Interviewer: How does the starting antibody Fv sit on its target, an inhibitor I9 domain-containing protein from leotiomyceta?

Target: MSNRTKIRVTYDSLESYSSNGGNVSDIIEKDTGRPVAQTRSLPPFILPVELTESAITQLKAISGIKVEDVPNEENR

Starting design: VH: QVQLVQSGAEVKKPGASVKVSCKASGYTFTDFFMHWVRQAPGQGLEWVGWIYPKSGETFYAQKFRGRVTMTRDTSISTAYMELSRLRSDDTAVYYCARADPDYGPNVFDYWGRGTLVTVSS VL: QAVLTQPPSVSGAPGQRVTISCTGSSSNLGGGYRAHWYQQLPGTAPKLLIYGNKYRFSGVPDRFSGSKSGTSASLAITGLQAEDEADYYCQSFDNSLKAAVFGGGTQLTVL

Modelled complex:
Amino acid sequence: MSNRTKIRVTYDSLESYSSNGGNVSDIIEKDTGRPVAQTRSLPPFILPVELTESAITQLKAISGIKVEDVPNEENR
Amino acid sequence: QVQLVQSGAEVKKPGASVKVSCKASGYTFTDFFMHWVRQAPGQGLEWVGWIYPKSGETFYAQKFRGRVTMTRDTSISTAYMELSRLRSDDTAVYYCARADPDYGPNVFDYWGRGTLVTVSS
Amino acid sequence: QAVLTQPPSVSGAPGQRVTISCTGSSSNLGGGYRAHWYQQLPGTAPKLLIYGNKYRFSGVPDRFSGSKSGTSASLAITGLQAEDEADYYCQSFDNSLKAAVFGGGTQLTVL
Repeated sequence: MSNRTKIRVTYDSLESYSSNGGNVSDIIEKDTGRPVAQTRSLPPFILPVELTESAITQLKAISGIKVEDVPNEENR
Repeated sequence: QVQLVQSGAEVKKPGASVKVSCKASGYTFTDFFMHWVRQAPGQGLEWVGWIYPKSGETFYAQKFRGRVTMTRDTSISTAYMELSRLRSDDTAVYYCARADPDYGPNVFDYWGRGTLVTVSS
Repeated sequence: QAVLTQPPSVSGAPGQRVTISCTGSSSNLGGGYRAHWYQQLPGTAPKLLIYGNKYRFSGVPDRFSGSKSGTSASLAITGLQAEDEADYYCQSFDNSLKAAVFGGGTQLTVL
């Protein structure tokens, strides 16, 4: 079974969105089965999303984007 | 209803410049990339570049860098493409085309009707 | 010379199924970049048919469908009709050119 990690994906520039926005959206949509949740601004702000290791690896191979783990809420 | 209305046909001599306009309506002009694509007579489609109207940022295909300038006037929702140092092989129909971010940065969902630019001596 | 390769022409009779191929490389279709398809009727601007490999644009009949595998994409038209006679272009993004790229176009004739 797949483990998922909550990830923030960020475009470095408008040019990197222009180059890779379709590819990034495709990877996320295939992994989640849903359209990518993002703002309509350019570059879009992609809402943090839970992704499999396979999707994270694919995203990390793309230049011009940042792929970061999102810390879980702390226990009280 | 989305519409892209382009300026009329142009006839130019080699070495001149041409500026084509594309007036947008039916959507928020500043929220979408505007692309330019050309088609020589009897030939296929060739991408020229994009402008993001909100910021004025542009990106051009390598072939056109140094000869193309894309601008816009957000007060009248109009994009412009200027091509300088024209040659006979620049003869083409020039289209503006919108890219909707919902479909992707390079998915051209609405097109202008095209502007024929003829370069002849 | 187009970055994406399409057959120059295809033909079919009314009611038949035709397919139009689009072949790219590792820098475009083979690199995970999506295929999009446009119809251009004579004397008109291109019109979006298929985006994101397989999704039909608004108002496009379901007899048009798209697929992508590896470095190739395909447009299929079933129940061929006379009004389908047009030029068809595939389009993707090429990462080494940093550009939208098109196929050379396919002229569909309905016989």

Designer: All structures and binding outcomes here are computed, not measured. Numbering is sequential along each chain; H: and L: mark the heavy and light chains, and unprefixed residues are the target's.

The Fv covers a mostly helical surface. H:Phe33, H:Trp50 and H:Tyr52 surround Leu14. In CDR-H3, H:Pro105 rests against Tyr17, Ser18 and Gly21, while H:Asp100 and H:Asp102 form salt bridges with Arg40. The light chain meets the stretch from Ser19 to Asp26.

Interviewer: What does H:W50L do in CDR-H2?

Designer: Predicted binding is greatly reduced. Tryptophan covers Leu14 and hydrogen-bonds to Ser18. Leucine is smaller and cannot make that bond, which may be why no reliable complex emerges.

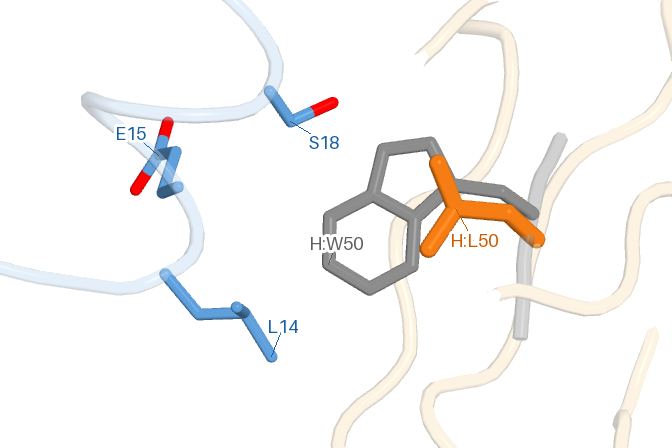
H:W50L beside Leu14, Glu15 and Ser18, with the old side chain gray, the new one orange and target residues blue. Only one of the repeated predictions is pictured each time, with dashes for its possible hydrogen bonds; the description keeps to bonds found in a majority of the models.

Interviewer: And H:P105Y with L:N95L?

Designer: The pair is strongly disfavored by the calculation. Proline lies against the helix, while L:Asn95 in CDR-L3 only grazes Asn20. Tyrosine may be too bulky, but the candidate's placement is uncertain and neither mutation is isolated.

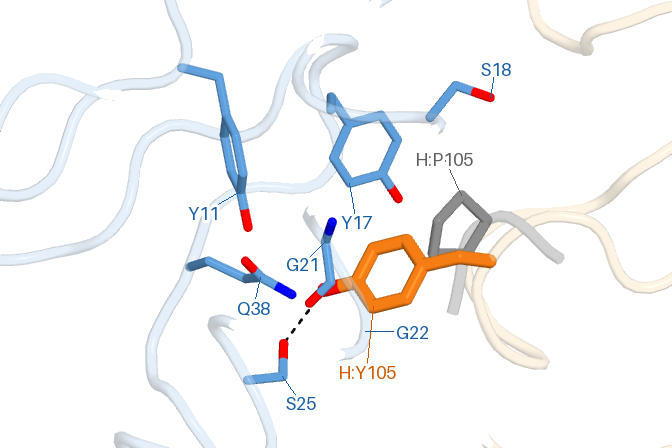
H:P105Y near Tyr17, Ser18, Gly21 and Gly22.

Interviewer: What about L:N95D alone?

Designer: Predicted binding is essentially unchanged. Aspartate, like asparagine, hardly reaches Asn20. Nearby, L:Tyr33 switches its hydrogen bond from Asn20 to the Ser19 backbone and L:Arg34 gains a salt bridge with Glu29, without net benefit.

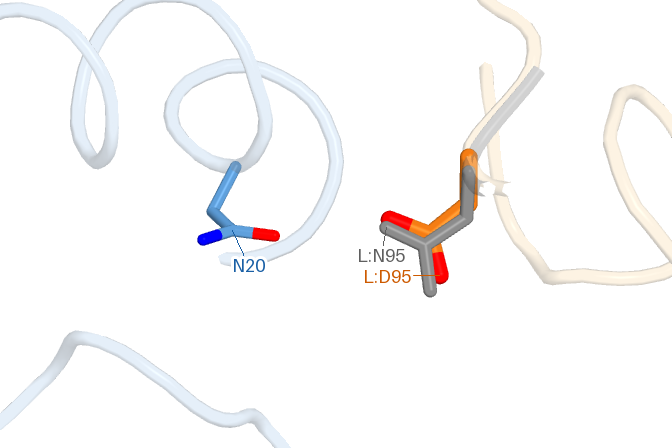
L:N95D beside Asn20.

Interviewer: How does H:E57L with H:P101Y fare?

Designer: It is predicted to impair binding severely. Originally, H:Glu57 in CDR-H2 contacts Leu14, and H:Pro101 in CDR-H3 contacts Leu42. With no dependable model of the new complex, the cause stays unresolved.

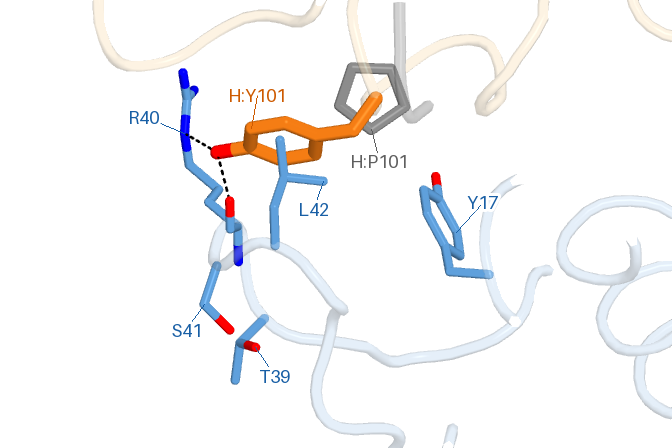
H:P101Y near Tyr17, Arg40 and Leu42.

Interviewer: And H:P105V with L:Y33K?

Designer: The calculation rates it about level. Compact valine keeps proline's helix contacts. Lysine in CDR-L1 loses tyrosine's hydrogen bond to Asn20, possibly offset by new salt bridges from L:Arg34 to Glu29 and L:Lys98 to Glu15.

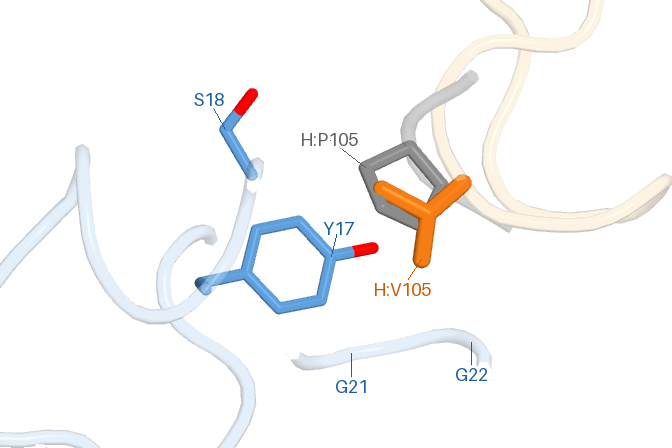
H:P105V beside Tyr17, Ser18, Gly21 and Gly22.

Interviewer: What happens with H:F33M and L:N95R?

Designer: Predicted binding is improved, making this the best design so far. Flexible, hydrophobic methionine in CDR-H1 keeps phenylalanine's contacts with Leu14 and Leu42 but leaves Tyr17 and Ser18. The arginine finds no lasting partner. Elsewhere, H:Pro105 gains Gly22, L:Arg34 pairs with Glu29, and H:Pro101 leaves Leu42. Both mutations carry forward, though neither can be credited alone.

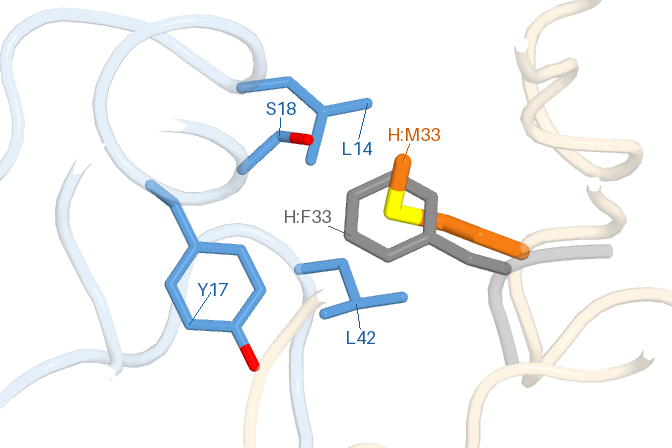
H:F33M among Leu14, Tyr17, Ser18 and Leu42.

Interviewer: On that background, what does H:P105L do?

Designer: It is predicted to destabilize the complex substantially. Leucine reaches Leu42 but abandons Gly21 and Gly22, and both H:Trp50 and H:Asn106 lose their hydrogen bonds to Ser18. The larger side chain probably prevents a close approach to the helix.

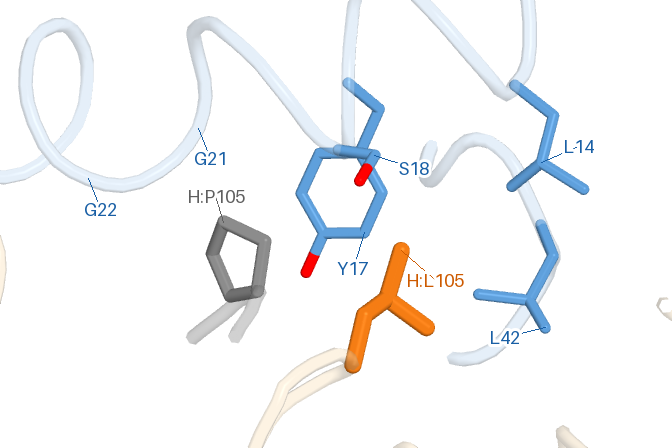
H:P105L near Tyr17, Ser18, Gly21, Gly22 and Leu42.

Interviewer: And L:G32N in CDR-L1?

Designer: This candidate is predicted to bind more tightly and becomes the best design so far. Glycine only brushes Asn23 and Asp26. Asparagine lies against Asp26 and Ile27 and hydrogen-bonds to Lys30, apparently supplying both reach and a suitable polar group.

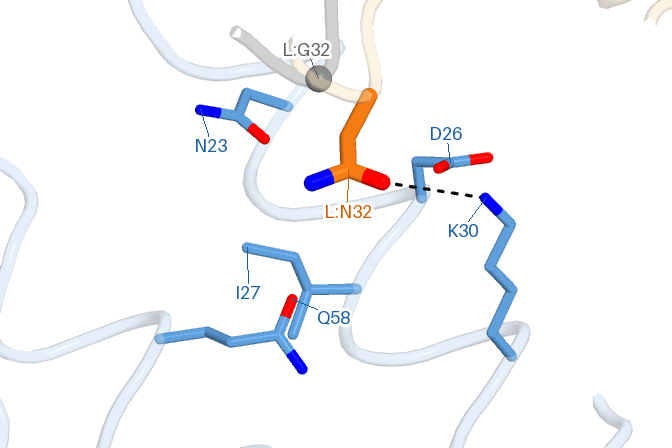
L:G32N beside Asn23, Asp26, Ile27 and Lys30.

Interviewer: What about H:D31M with L:K98H?

Designer: Predicted binding hardly moves. In CDR-H1, methionine skims Arg40 as well as the Leu42 that aspartate brushed. In CDR-L3, histidine stays as marginal to Glu15 and Ser19 as lysine. Both positions seem peripheral.

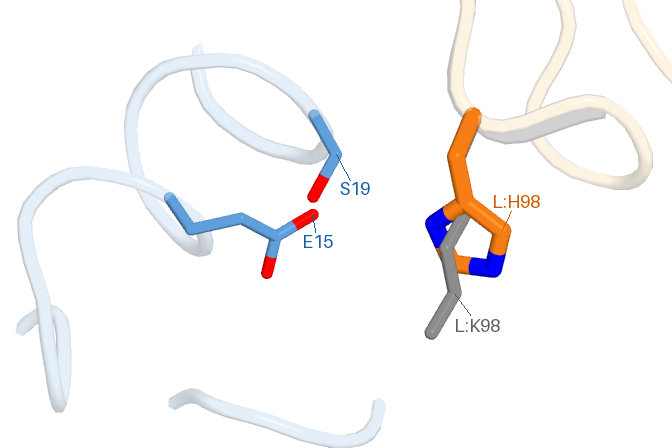
L:K98H near Glu15 and Ser19.

Interviewer: And H:F32Y in CDR-H1?

Designer: It is neutral in the calculation. Phenylalanine scarcely reaches Arg40, whereas tyrosine hydrogen-bonds to it. That may add little because Arg40 already has aspartate partners.

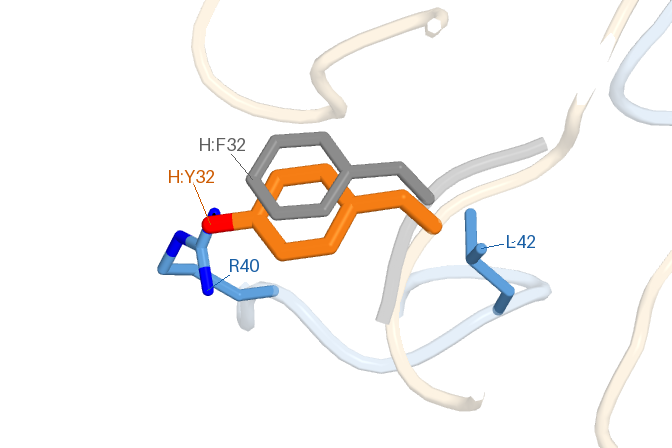
H:F32Y beside Arg40 and Leu42.

Interviewer: How does L:N32L compare?

Designer: It is predicted to bind more weakly. Leucine contacts Asn23 and Ile27 but gives up Asp26 and the Lys30 hydrogen bond. This suggests the site rewards polarity as well as bulk, and asparagine stays.

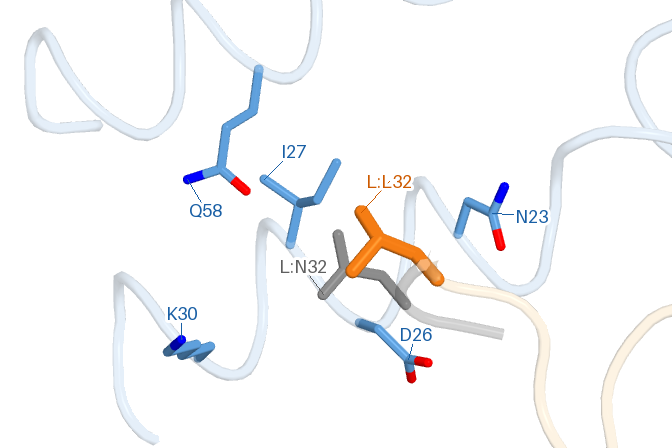
L:N32L near Asn23, Asp26, Ile27 and Lys30.

Interviewer: What does H:P105S do?

Designer: It leaves predicted binding about the same. Serine retains Tyr17 and Gly21 and hydrogen-bonds to the Gly22 backbone. Like valine, it seems small enough to fit, but proline is kept.

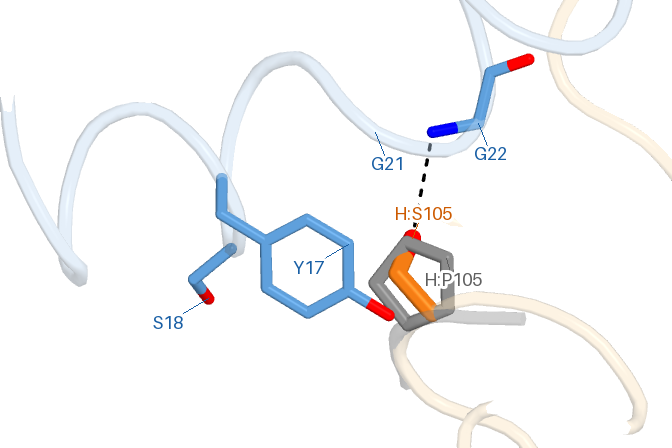
H:P105S beside Tyr17, Ser18, Gly21 and Gly22.

Interviewer: And H:F59I with L:R95K?

Designer: No appreciable change is predicted. Isoleucine in CDR-H2 meets Glu15 as phenylalanine does, while lysine loses only arginine's faint contact with Asn23. A new hydrogen bond from L:Asn53 to Asp26 brings no overall gain.

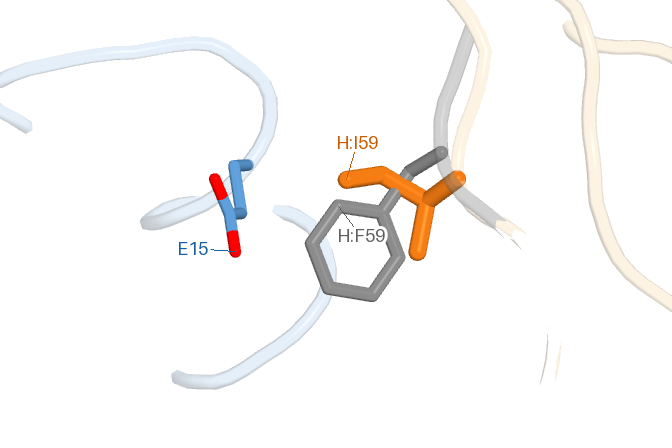
H:F59I beside Glu15.

Interviewer: What about H:F59H with L:R34K?

Designer: Predicted binding is reduced. Histidine still contacts Glu15. In CDR-L1, arginine forms salt bridges with both Asp26 and Glu29, whereas lysine keeps only the Glu29 bridge. Losing the broad guanidinium group is a plausible cause, although histidine may contribute.

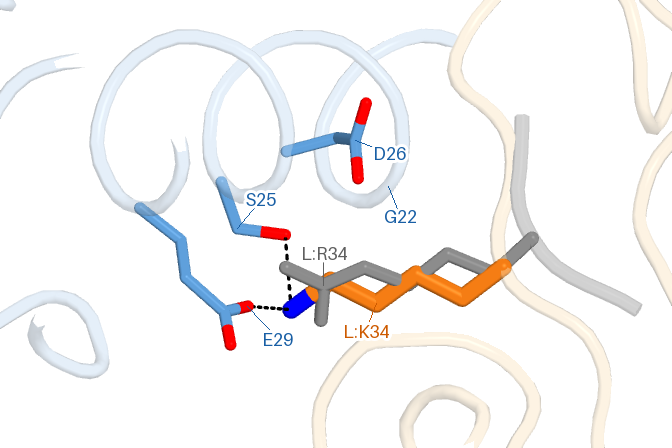
L:R34K near Ser25, Asp26 and Glu29.

Interviewer: And H:F59Y alone?

Designer: Predicted binding is effectively unchanged. Either ring rests against Glu15, and the added hydroxyl finds no new partner.

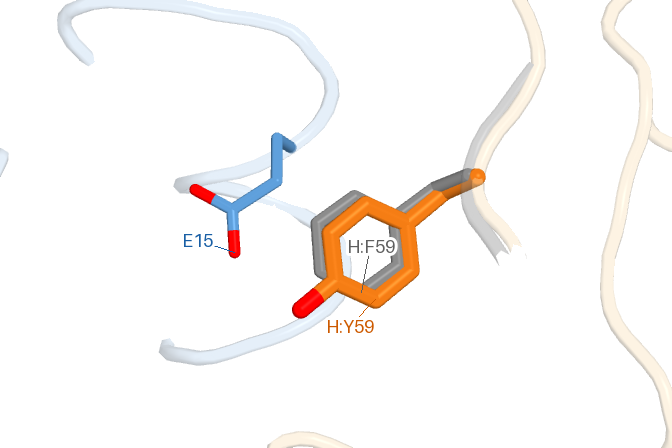
H:F59Y beside Glu15.

Interviewer: What does L:G31A do in CDR-L1?

Designer: It is predicted to stabilize the complex and is kept. Glycine grazes Asn23, and alanine has no persistent target contact, so the effect looks indirect. Neighboring L:Asn32 gains a hydrogen bond to Gln58 and another, through its backbone, to Asn23, while L:Tyr33 loses one to Ser19. Alanine restricts backbone freedom and may help position the loop.

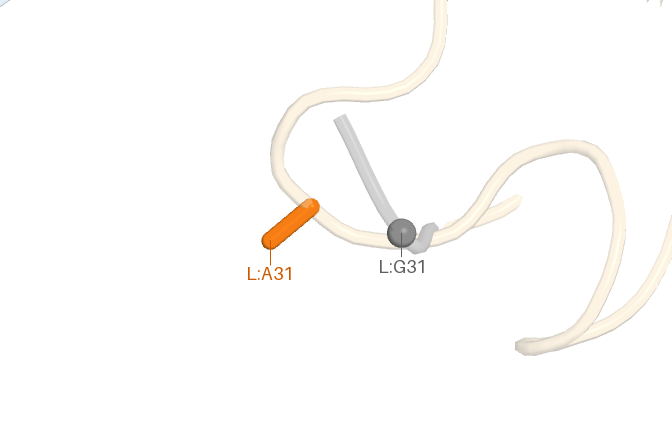
L:G31A, with no target residue close enough to be drawn.

Interviewer: Which design is best overall?

Designer: The one carrying H:F33M, L:G31A, L:G32N and L:N95R. It is predicted to bind far more tightly than the start, with a confidently modelled interface in which L:Arg95 now hydrogen-bonds to Asn20.

Final design: VH: QVQLVQSGAEVKKPGASVKVSCKASGYTFTDFMMHWVRQAPGQGLEWVGWIYPKSGETFYAQKFRGRVTMTRDTSISTAYMELSRLRSDDTAVYYCARADPDYGPNVFDYWGRGTLVTVSS VL: QAVLTQPPSVSGAPGQRVTISCTGSSSNLGANYRAHWYQQLPGTAPKLLIYGNKYRFSGVPDRFSGSKSGTSASLAITGLQAEDEADYYCQSFDRSLKAAVFGGGTQLTVL

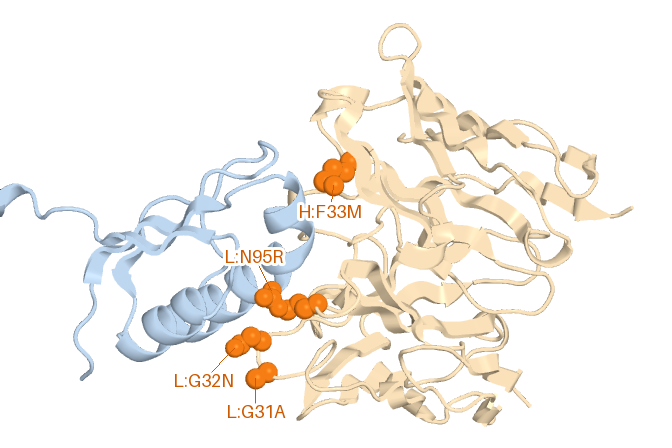
The final complex, with the target pale blue, the binder pale orange and the side chains that differ from the start as orange spheres.

Interviewer: So what does this target want from a binder?

Designer: The predictions favor hydrophobic cover over Leu14 and Leu42 from H:Met33 and H:Tyr52, with tryptophan at H:50 contacting Leu14 and hydrogen-bonding to Ser18. H:Asp100 and H:Asp102 pair with Arg40, though no candidate varies them. Against Gly21 and Gly22, H:105 suits a compact residue such as proline or serine.

On the light chain, they favor polar partners: asparagine at L:32 for Lys30 and Gln58, alanine beside it at L:31, and probably arginine at L:34 for Asp26 and Glu29. H:59 tolerates several side chains. The calculations argue against leucine at H:50 or L:32, bulky residues at H:105, and H:E57L combined with H:P101Y.